Acidic, Aromatic and Backbone Contacts in an Antibody Interface with SdhE

The target was SdhE from Guyparkeria, a member of a family of small proteins that assist the attachment of FAD to succinate dehydrogenase. The chain used here, which may be one domain of the protein, reads: MFEDERRARLRWRCRRGLRELDLLLGPFAERQLPVLAPDELDTLDRLLTAADQDLQSWFLGRERPSDDSLADLVERIRQQARSSE

The binder was an antibody Fv, a heavy-chain variable domain paired with a light-chain variable domain. Its starting sequences were: VH: QVQLQQSAAELARPGASVKMSCKASGYTFTEIAVHWIKQRPGQGLEWIGYIFPAGDDIEYNQKFRDKTTLTADKSSSTAYMQLSSLTSEDSAVYYCARDTENYPGFPYWGQGTLVTVSA VL: QAVVTQESALTTSPGETVTLTCRSSTGLVANSQTVNWVQEKPDHLFTGLIGGTSNRIPGVPARFSGSLIGDKAALTITGAQTEDEAIYFCALTTSDGHVFGGGTKLTVL

Folding the sequences together gives this model.
């Protein structure tokens, strides 16, 4: 129940209201979020606190997060978008 | 069988407050946002705001921030909207509508609650 | 706040393809905005058709599709039917919320 609520809140926070972000984060929230481990949920939580401009720069590959865990998660999201069509 | 059942019509005087309800069924209430939308007679639709029931994440259209209060009761799967300091401009039909899980949208709507404000 | 513009009325015939458009004063592409489509039938019966610009809501007939054509969102009805006579609203989604257009009354003769 508590964990289900946390995943629901994170799925909601994946919706940014910007087309390019939603096209990446939506499929990730649908396919990957349900099976993330607790430490991966912690990383996602931190990622979703970032401003939309930062998220756009990272997902477009123009910049890389300085935090290695955030960078790994960004790359995982980008890989999911490429492989899911 | 997603259903959003709204409370009965309200007749109120200027300056009063009304609180209406939207009871959700057929899905997990805490996992999807509920939106509120205003429709005045012969006019289009205005988005008022949403509430995401888990943790009461709430967003208002700035036009309505001082007019409306959104709440939810997770145990009864019911969203509420209160309108305060009523004027004739508040006479309208008010809808609740459920969002989708992973992209924006308004797939399911309640039947509406008519609010009439008259002296 | 963005102004969302739709045709006020359109007329089509059963079996024809009709396209309704939705334009944002701030620019859909430039501002990464999405558009949702909602149908209003008589007695204030509202249902969603399209979310996230192109995702057909489950249960919506396949003749309805959403797309982006240039800087306009489009709702296309391929093979219109008499029961498609309704008012169609687009709703712009931004990071700050939603803005509805004025609605298009579609007549099917």
């Amino acid at each position: 129940m508590f964990e289900d609520e946390r995943r629901a809140r994170l799925r909601w926070r994946c919706r940014r209201g910007l087309r390019e972000l939603d096209l990446l984060l939506g499929p990730f929230a649908e396919r990957q979020l349900p099976v993330l481990a607790p430490d991966e949920l912690d990383t996602l939580d931190r990622l979703l606190t970032a401003a939309d401009q930062d998220l756009q720069s990272w997902f477009l590959g123009r910049e890389r997060p300085s935090d290695d865990s955030l960078a790994d998660l960004v790359e995982r999201i980008r890989q999911q978008a490429r492989s899911s069509e | 069988q997603v259903q959003l059942q709204q409370s009965a019509a309200e007749l109120a005087r200027p300056g009063a407050s009304v609180k209406m309800s939207c009871k959700a069924s057929g899905y997990t209430f805490t996992e999807i946002a509920v939106h509120w939308i205003k429709q005045r007679p012969g006019q289009g639709l205005e988005w008022i705001g949403y509430i995401f029931p888990a943790g009461d994440d709430i967003e208002y259209n700035q036009k309505f921030r001082d007019k409306t209060t959104l709440t939810a009761d997770k145990s009864s799967s019911t969203a509420y909207m209160q309108l305060s300091s009523l004027t004739s401009e508040d006479s309208a039909v008010y809808y609740c509508a459920r969002d989708t899980e992973n992209y924006p949208g308004f797939p399911y709507w309640g039947q509406g609650t008519l609010v009439t404000v008259s002296a | 706040q963005a102004v969302v513009t739709q045709e006020s009325a359109l007329t089509t015939s059963p079996g024809e393809t009709v396209t309704l458009t939705c334009r944002s004063s701030t620019g859909l592409v430039a501002n990464s905005q999405t558009v949702n489509w909602v149908q209003e039938k008589p007695d204030h019966l509202f249902t969603g058709l399209i979310g996230g610009t192109s995702n057909r809501i489950p249960g919506v007939p396949a003749r309805f599709s959403g797309s982006l054509i240039g800087d306009k969102a489009a709702l296309t009805i391929t093979g219109a039917q008499t029961e498609d006579e309704a008012i169609y609203f687009c709703a712009l989604t931004t990071s700050d919320g939603h803005v509805f257009g004025g609605g298009t009354k579609l007549t099917v003769l």

Residues are numbered sequentially along each chain. Structures and outcomes alike were computed, not measured, so every statement about binding is a prediction drawn from models.

In the starting model, the heavy chain covered a helical surface of the target. Heavy-chain Ala33, Tyr50 and Phe52 lay against target Trp12, and Phe52 also reached target Ala8 and Arg9. Heavy-chain Asp57 hydrogen-bonded to Trp12. At the edges, heavy-chain Lys74 formed a salt bridge with target Glu5, and heavy-chain Asp99 formed one with target Arg15. The light chain met the neighbouring loop and helix start through Ser32 and Thr34, near target Leu18 and Arg19. Each trial below altered one residue of the best design so far.

Trial 1. The change was F52Y in the second heavy-chain loop (CDR-H2). Phe52 had rested on target Ala8, Arg9 and Trp12. With F52Y logged, predicted affinity for the target worsened, and the starting design remained the best design so far. The model gave no trustworthy placement for Tyr52, so its contacts cannot be read. One plausible reason is that the added hydroxyl sat poorly where a purely hydrophobic ring had been.

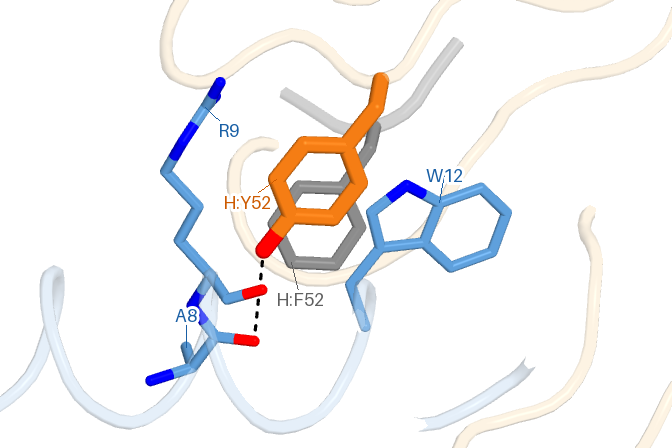
Heavy-chain F52Y beside target Ala8, Arg9 and Trp12, with the old side chain in gray, the new one in orange and the target's residues in blue. Only one of the repeated predictions is pictured each time, with dashes for its possible hydrogen bonds; only those that persist from model to model count as bonds in the text.

Trial 2. The change was N102E in the third heavy-chain loop (CDR-H3), where Asn102 had lain against target Glu30. N102E appeared beneficial to binding in the prediction, and the variant became the best design so far. Glu102 made only marginal contact with target Arg15. Elsewhere, heavy-chain Asp57 exchanged its hydrogen bond to Trp12 for salt bridges with target Arg9 and Arg13, Tyr50 gained a hydrogen bond to Trp12, and heavy-chain Glu31 lost its contact with Ala8. An added negative charge probably suited this arginine-rich surface, though the slight direct contact leaves the cause uncertain.

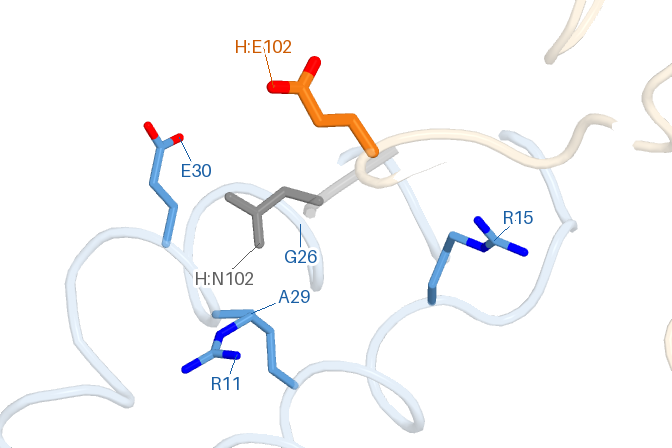
Heavy-chain N102E, with target Arg11, Arg15, Gly26, Ala29 and Glu30.

Trial 3. The change was D57M in CDR-H2. Asp57 now packed against target Arg9, Trp12 and Arg13 and held salt bridges with both arginines. In the presence of D57M, predicted binding to the target appeared diminished, and the Trial 2 design was kept. Met57 touched the same three residues but had no charge to offer the arginines, which is the likely reason. Contacts from heavy-chain Pro104 to Arg15 and from light-chain Thr34 to the backbone of Gly17 were also lost.

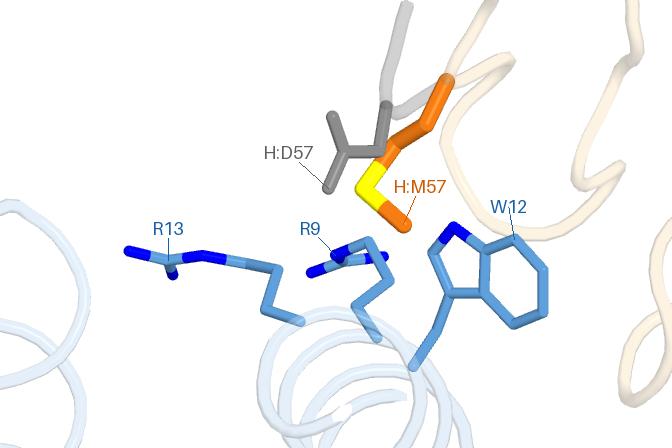
Heavy-chain D57M against target Arg9, Trp12 and Arg13.

Trial 4. The change was D57L, at the same position and from the same aspartate, with its two salt bridges. With D57L logged, predicted affinity for the target worsened, and the Trial 2 design stayed in place. Leu57 also packed on Arg9, Trp12 and Arg13, while the contact between Pro104 and Arg15 disappeared. As with methionine, hydrophobic contact probably did not repay the loss of negative charge between two arginines.

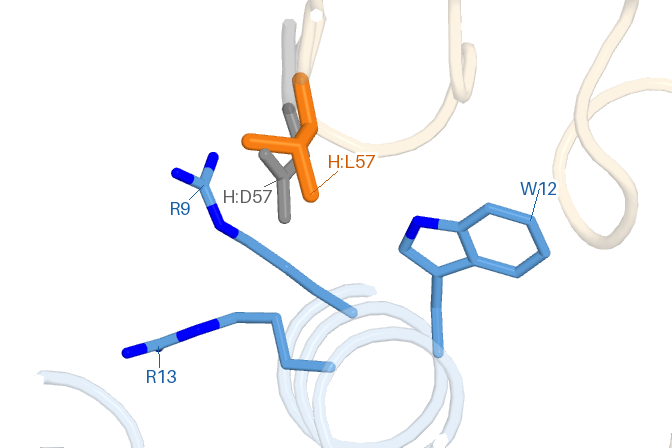
Heavy-chain D57L against target Arg9, Trp12 and Arg13.

Trial 5. The change was Y50F in CDR-H2. Tyr50 had both packed on target Trp12 and hydrogen-bonded to it. Y50F appeared detrimental to binding in the prediction, and the best design so far was unchanged. Phe50 kept the packing on Trp12 but, lacking a hydroxyl, could not keep the hydrogen bond. That loss is the simplest explanation, although the salt bridge between heavy-chain Asp57 and target Arg9 vanished as well.

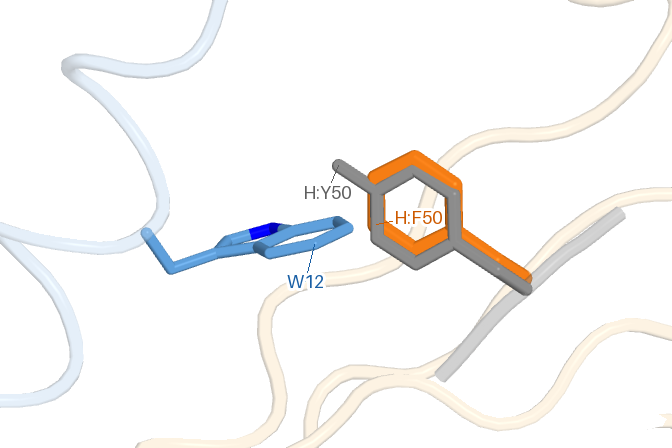
Heavy-chain Y50F facing target Trp12.

Trial 6. The change was D99N in CDR-H3. Asp99 had packed on target Trp12 and formed a salt bridge with target Arg15. In the presence of D99N, predicted binding to the target appeared greatly diminished, and the Trial 2 design was retained. No reliable position emerged for Asn99. Asparagine is close to aspartate in size but carries no charge, so the missing attraction to Arg15 is the probable reason.

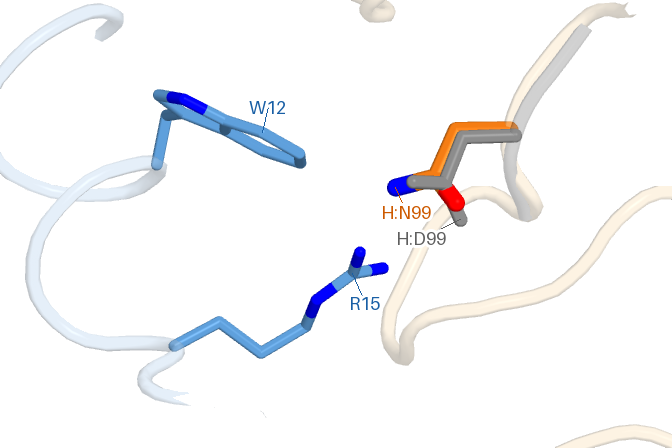
Heavy-chain D99N near target Trp12 and Arg15, with the variant laid onto the earlier design's pose.

Trial 7. The change was S32R in the first light-chain loop (CDR-L1). Ser32 had joined target Arg19 through a hydrogen bond between the two backbones. With S32R logged, predicted affinity for the target worsened, and the Trial 2 design was kept. Arg32 did form a salt bridge with target Glu20, but the backbone bond to Arg19 was gone. The bulk of the new side chain may have disturbed the loop's close approach, at a cost the new salt bridge did not cover.

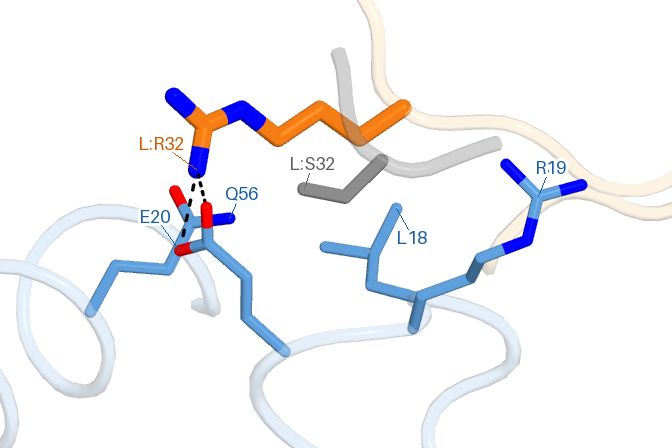
Light-chain S32R with target Leu18, Arg19, Glu20 and Gln56.

Trial 8. The change was D99W, a second replacement for the aspartate that packed on target Trp12 and paired with target Arg15. D99W appeared strongly detrimental to binding in the prediction, and the best design so far stood. As with asparagine, the model could not place the new residue dependably. Tryptophan is both uncharged and much larger, so it probably lost the attraction to Arg15 and may also have been too bulky for the site.

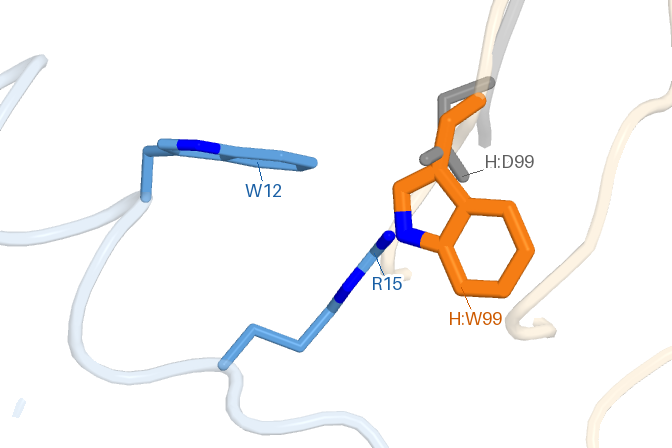
Heavy-chain D99W near target Trp12 and Arg15, with the variant laid onto the earlier design's pose.

Trial 9. The change was S32G in CDR-L1, removing the side chain from the residue whose backbone bonded to that of target Arg19. In the presence of S32G, predicted binding to the target appeared enhanced, and this variant became the best design so far. Gly32 kept the backbone hydrogen bond. In addition, light-chain Gln33 came to rest on target Leu18, and the backbone of heavy-chain Gly55 formed a hydrogen bond to target Glu5. Glycine's small size and flexibility may have let the loop settle more closely, though the contacts do not prove it.

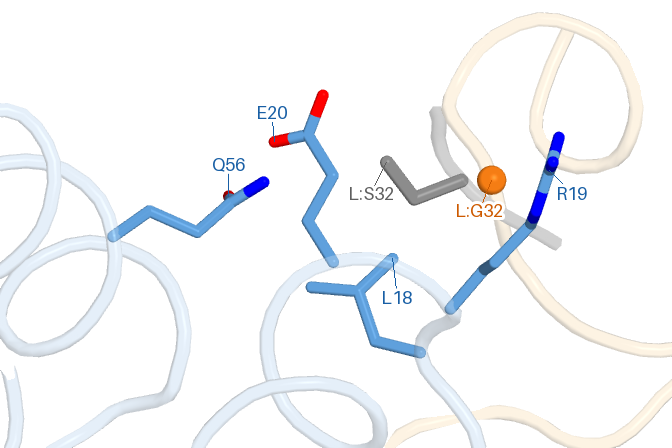
Light-chain S32G with target Leu18, Arg19, Glu20 and Gln56.

Trial 10. The change was D57R, which put a positive charge where heavy-chain Asp57 packed on target Arg9 and Trp12 and formed salt bridges with Arg9 and Arg13. With D57R logged, predicted affinity for the target worsened greatly, and the Trial 9 design was kept. Arg57 had no dependable placement. Repulsion between like charges is the likely reason, since the new arginine would face two others.

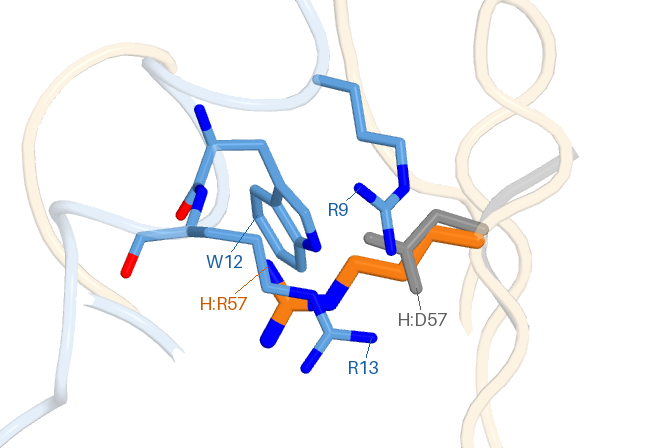
Heavy-chain D57R near target Arg9, Trp12 and Arg13, with the variant laid onto the earlier design's pose.

Trial 11. The change was E59Y in CDR-H2, where Glu59 had held a salt bridge with target Arg13. E59Y appeared strongly detrimental to binding in the prediction, and the Trial 9 design remained the best. Tyr59 made no lasting contact with the target, and the backbone bond from heavy-chain Gly55 to Glu5 was lost too. A neutral tyrosine cannot replace a salt bridge to arginine, which probably explains much of the decline.

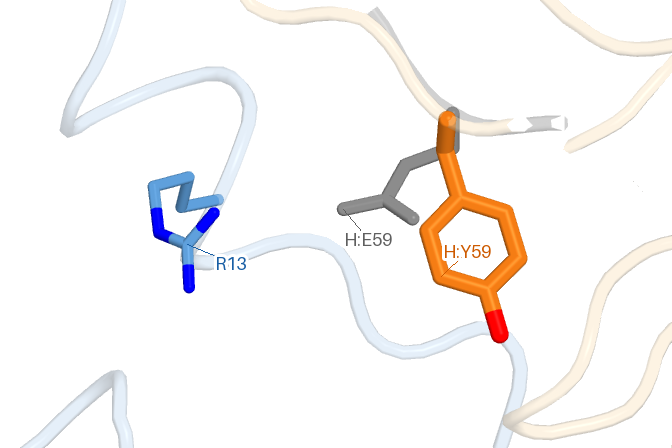
Heavy-chain E59Y and target Arg13.

Trial 12. The change was Y103P in CDR-H3. Tyr103 had contributed through its backbone, which hydrogen-bonded to target Arg15. In the presence of Y103P, predicted binding to the target appeared diminished, and the best design so far was unchanged. Pro103 kept no stable contact, and the bond from Gly55 to Glu5 was also missing. Proline's rigid ring restricts the backbone, so it probably disrupted the shape needed to reach Arg15.

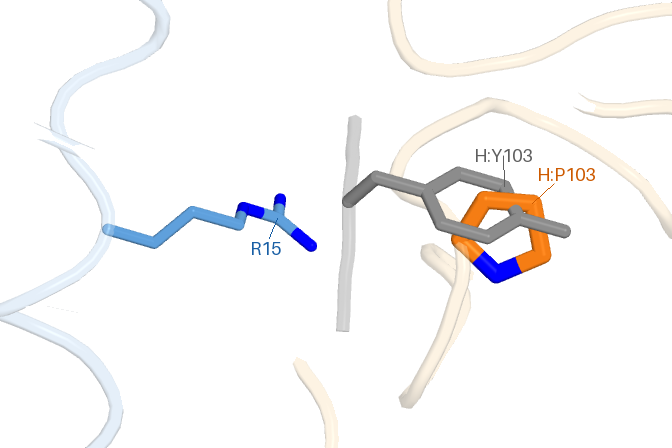
Heavy-chain Y103P and target Arg15.

Trial 13. The change was D57Q, again replacing the aspartate that paired with target Arg9 and Arg13. With D57Q logged, predicted affinity for the target worsened greatly, and the Trial 9 design was kept. Gln57 packed on Arg9, Trp12 and Arg13 and hydrogen-bonded to Arg9, but both salt bridges were lost, as were the Glu59 bridge to Arg13 and the Gly55 bond to Glu5. Polarity without charge was apparently not enough here.

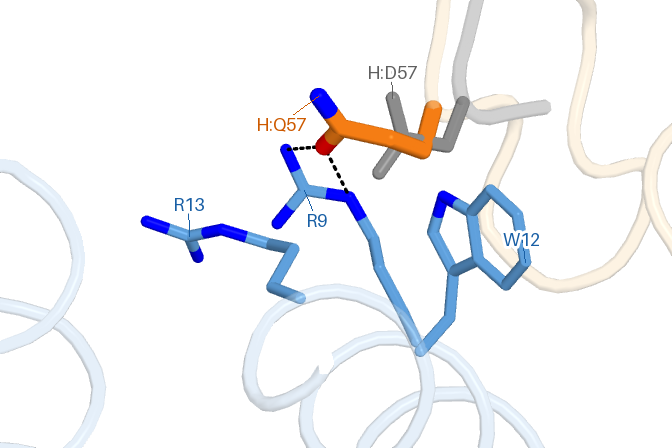
Heavy-chain D57Q with target Arg9, Trp12 and Arg13.

Trial 14. The change was G55N in CDR-H2, adding a side chain to the glycine whose backbone bonded to target Glu5. G55N appeared strongly detrimental to binding in the prediction, and the best design so far was retained. Asn55 could not be placed with confidence. The likeliest reason is that the extra bulk did not fit where glycine had allowed a close backbone approach.

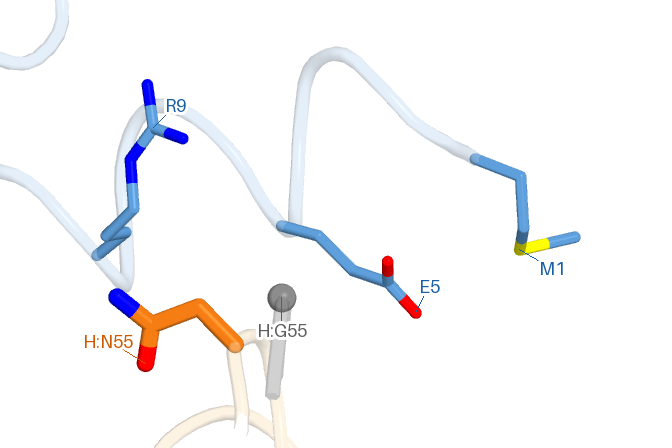
Heavy-chain G55N near target Met1, Glu5 and Arg9.

Trial 15. The change was D57S, substituting a short, neutral residue for the same aspartate. In the presence of D57S, predicted binding to the target appeared greatly diminished, and the Trial 9 design stayed in place. Ser57 touched only Arg9, and the neighbouring salt bridge from Glu59 to Arg13 was lost as well. The absence of negative charge is again the probable reason.

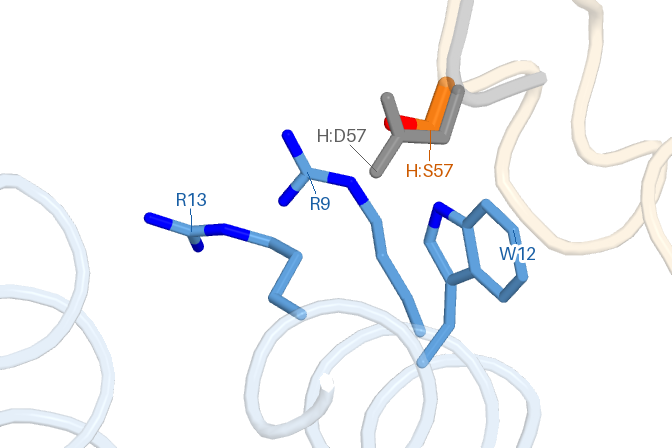
Heavy-chain D57S with target Arg9, Trp12 and Arg13.

Trial 16. The change was Q33R in CDR-L1, where light-chain Gln33 had packed on target Leu18. Q33R appeared beneficial to binding in the prediction, and the variant became the best design so far. Arg33 kept the contact with Leu18, and its side chain added a salt bridge with target Asp52 and a hydrogen bond to the backbone of Arg16. A long, positively charged side chain probably suited a spot with an acidic residue within reach.

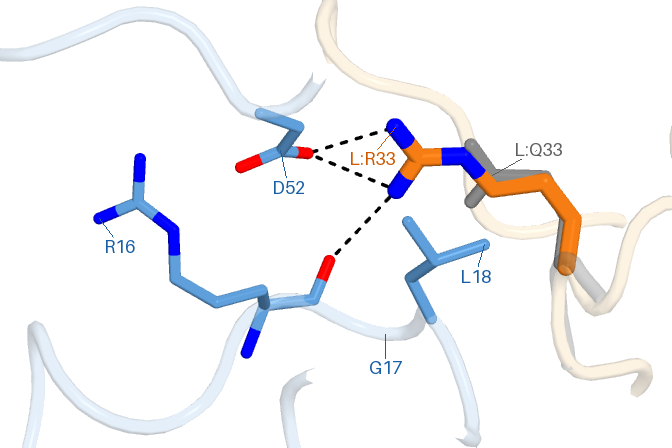
Light-chain Q33R with target Arg16, Gly17, Leu18 and Asp52.

The Trial 16 design was the best overall, combining heavy-chain N102E with light-chain S32G and Q33R. It was predicted to bind far more strongly than the starting design, and its modelled interface was confident. Its sequences are: VH: QVQLQQSAAELARPGASVKMSCKASGYTFTEIAVHWIKQRPGQGLEWIGYIFPAGDDIEYNQKFRDKTTLTADKSSSTAYMQLSSLTSEDSAVYYCARDTEEYPGFPYWGQGTLVTVSA VL: QAVVTQESALTTSPGETVTLTCRSSTGLVANGRTVNWVQEKPDHLFTGLIGGTSNRIPGVPARFSGSLIGDKAALTITGAQTEDEAIYFCALTTSDGHVFGGGTKLTVL

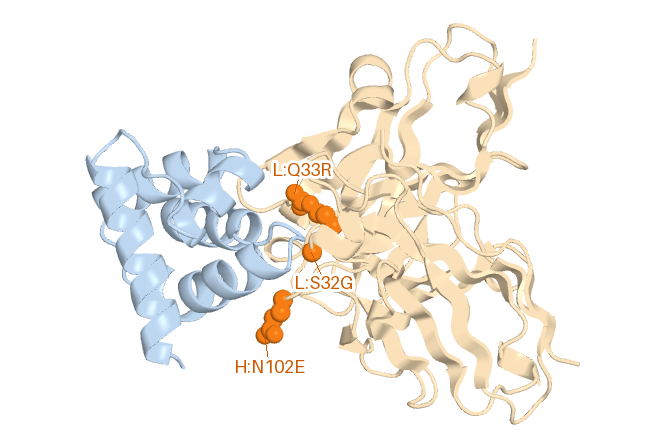
The whole final complex, with the target in pale blue, the binder in pale orange and the side chains that differ from the start as orange spheres.

For this target, the predictions favor negative charge opposite the arginines. Heavy-chain Asp57 should stay aspartate, because methionine, leucine, arginine, glutamine and serine all fared worse, even where packing survived. Heavy-chain Asp99 and Glu59 also appear to need their acids, opposite Arg15 and Arg13. Glutamate at heavy-chain 102 was favored over asparagine, for reasons less clear. Around Trp12, the predictions favor aromatic side chains matched to their place: tyrosine at heavy-chain 50, where the hydroxyl seems useful, and phenylalanine at 52, where it does not.

Some positions work through the backbone. Heavy-chain Gly55 and light-chain Gly32 are best left without side chains, and proline is best avoided at heavy-chain 103. Positive charge is favored at light-chain 33, where arginine can reach Asp52, but not at heavy-chain 57, where it meets Arg9 and Arg13. The broad lesson is to match charge to the local surface, and not to expect packing alone to replace a lost salt bridge.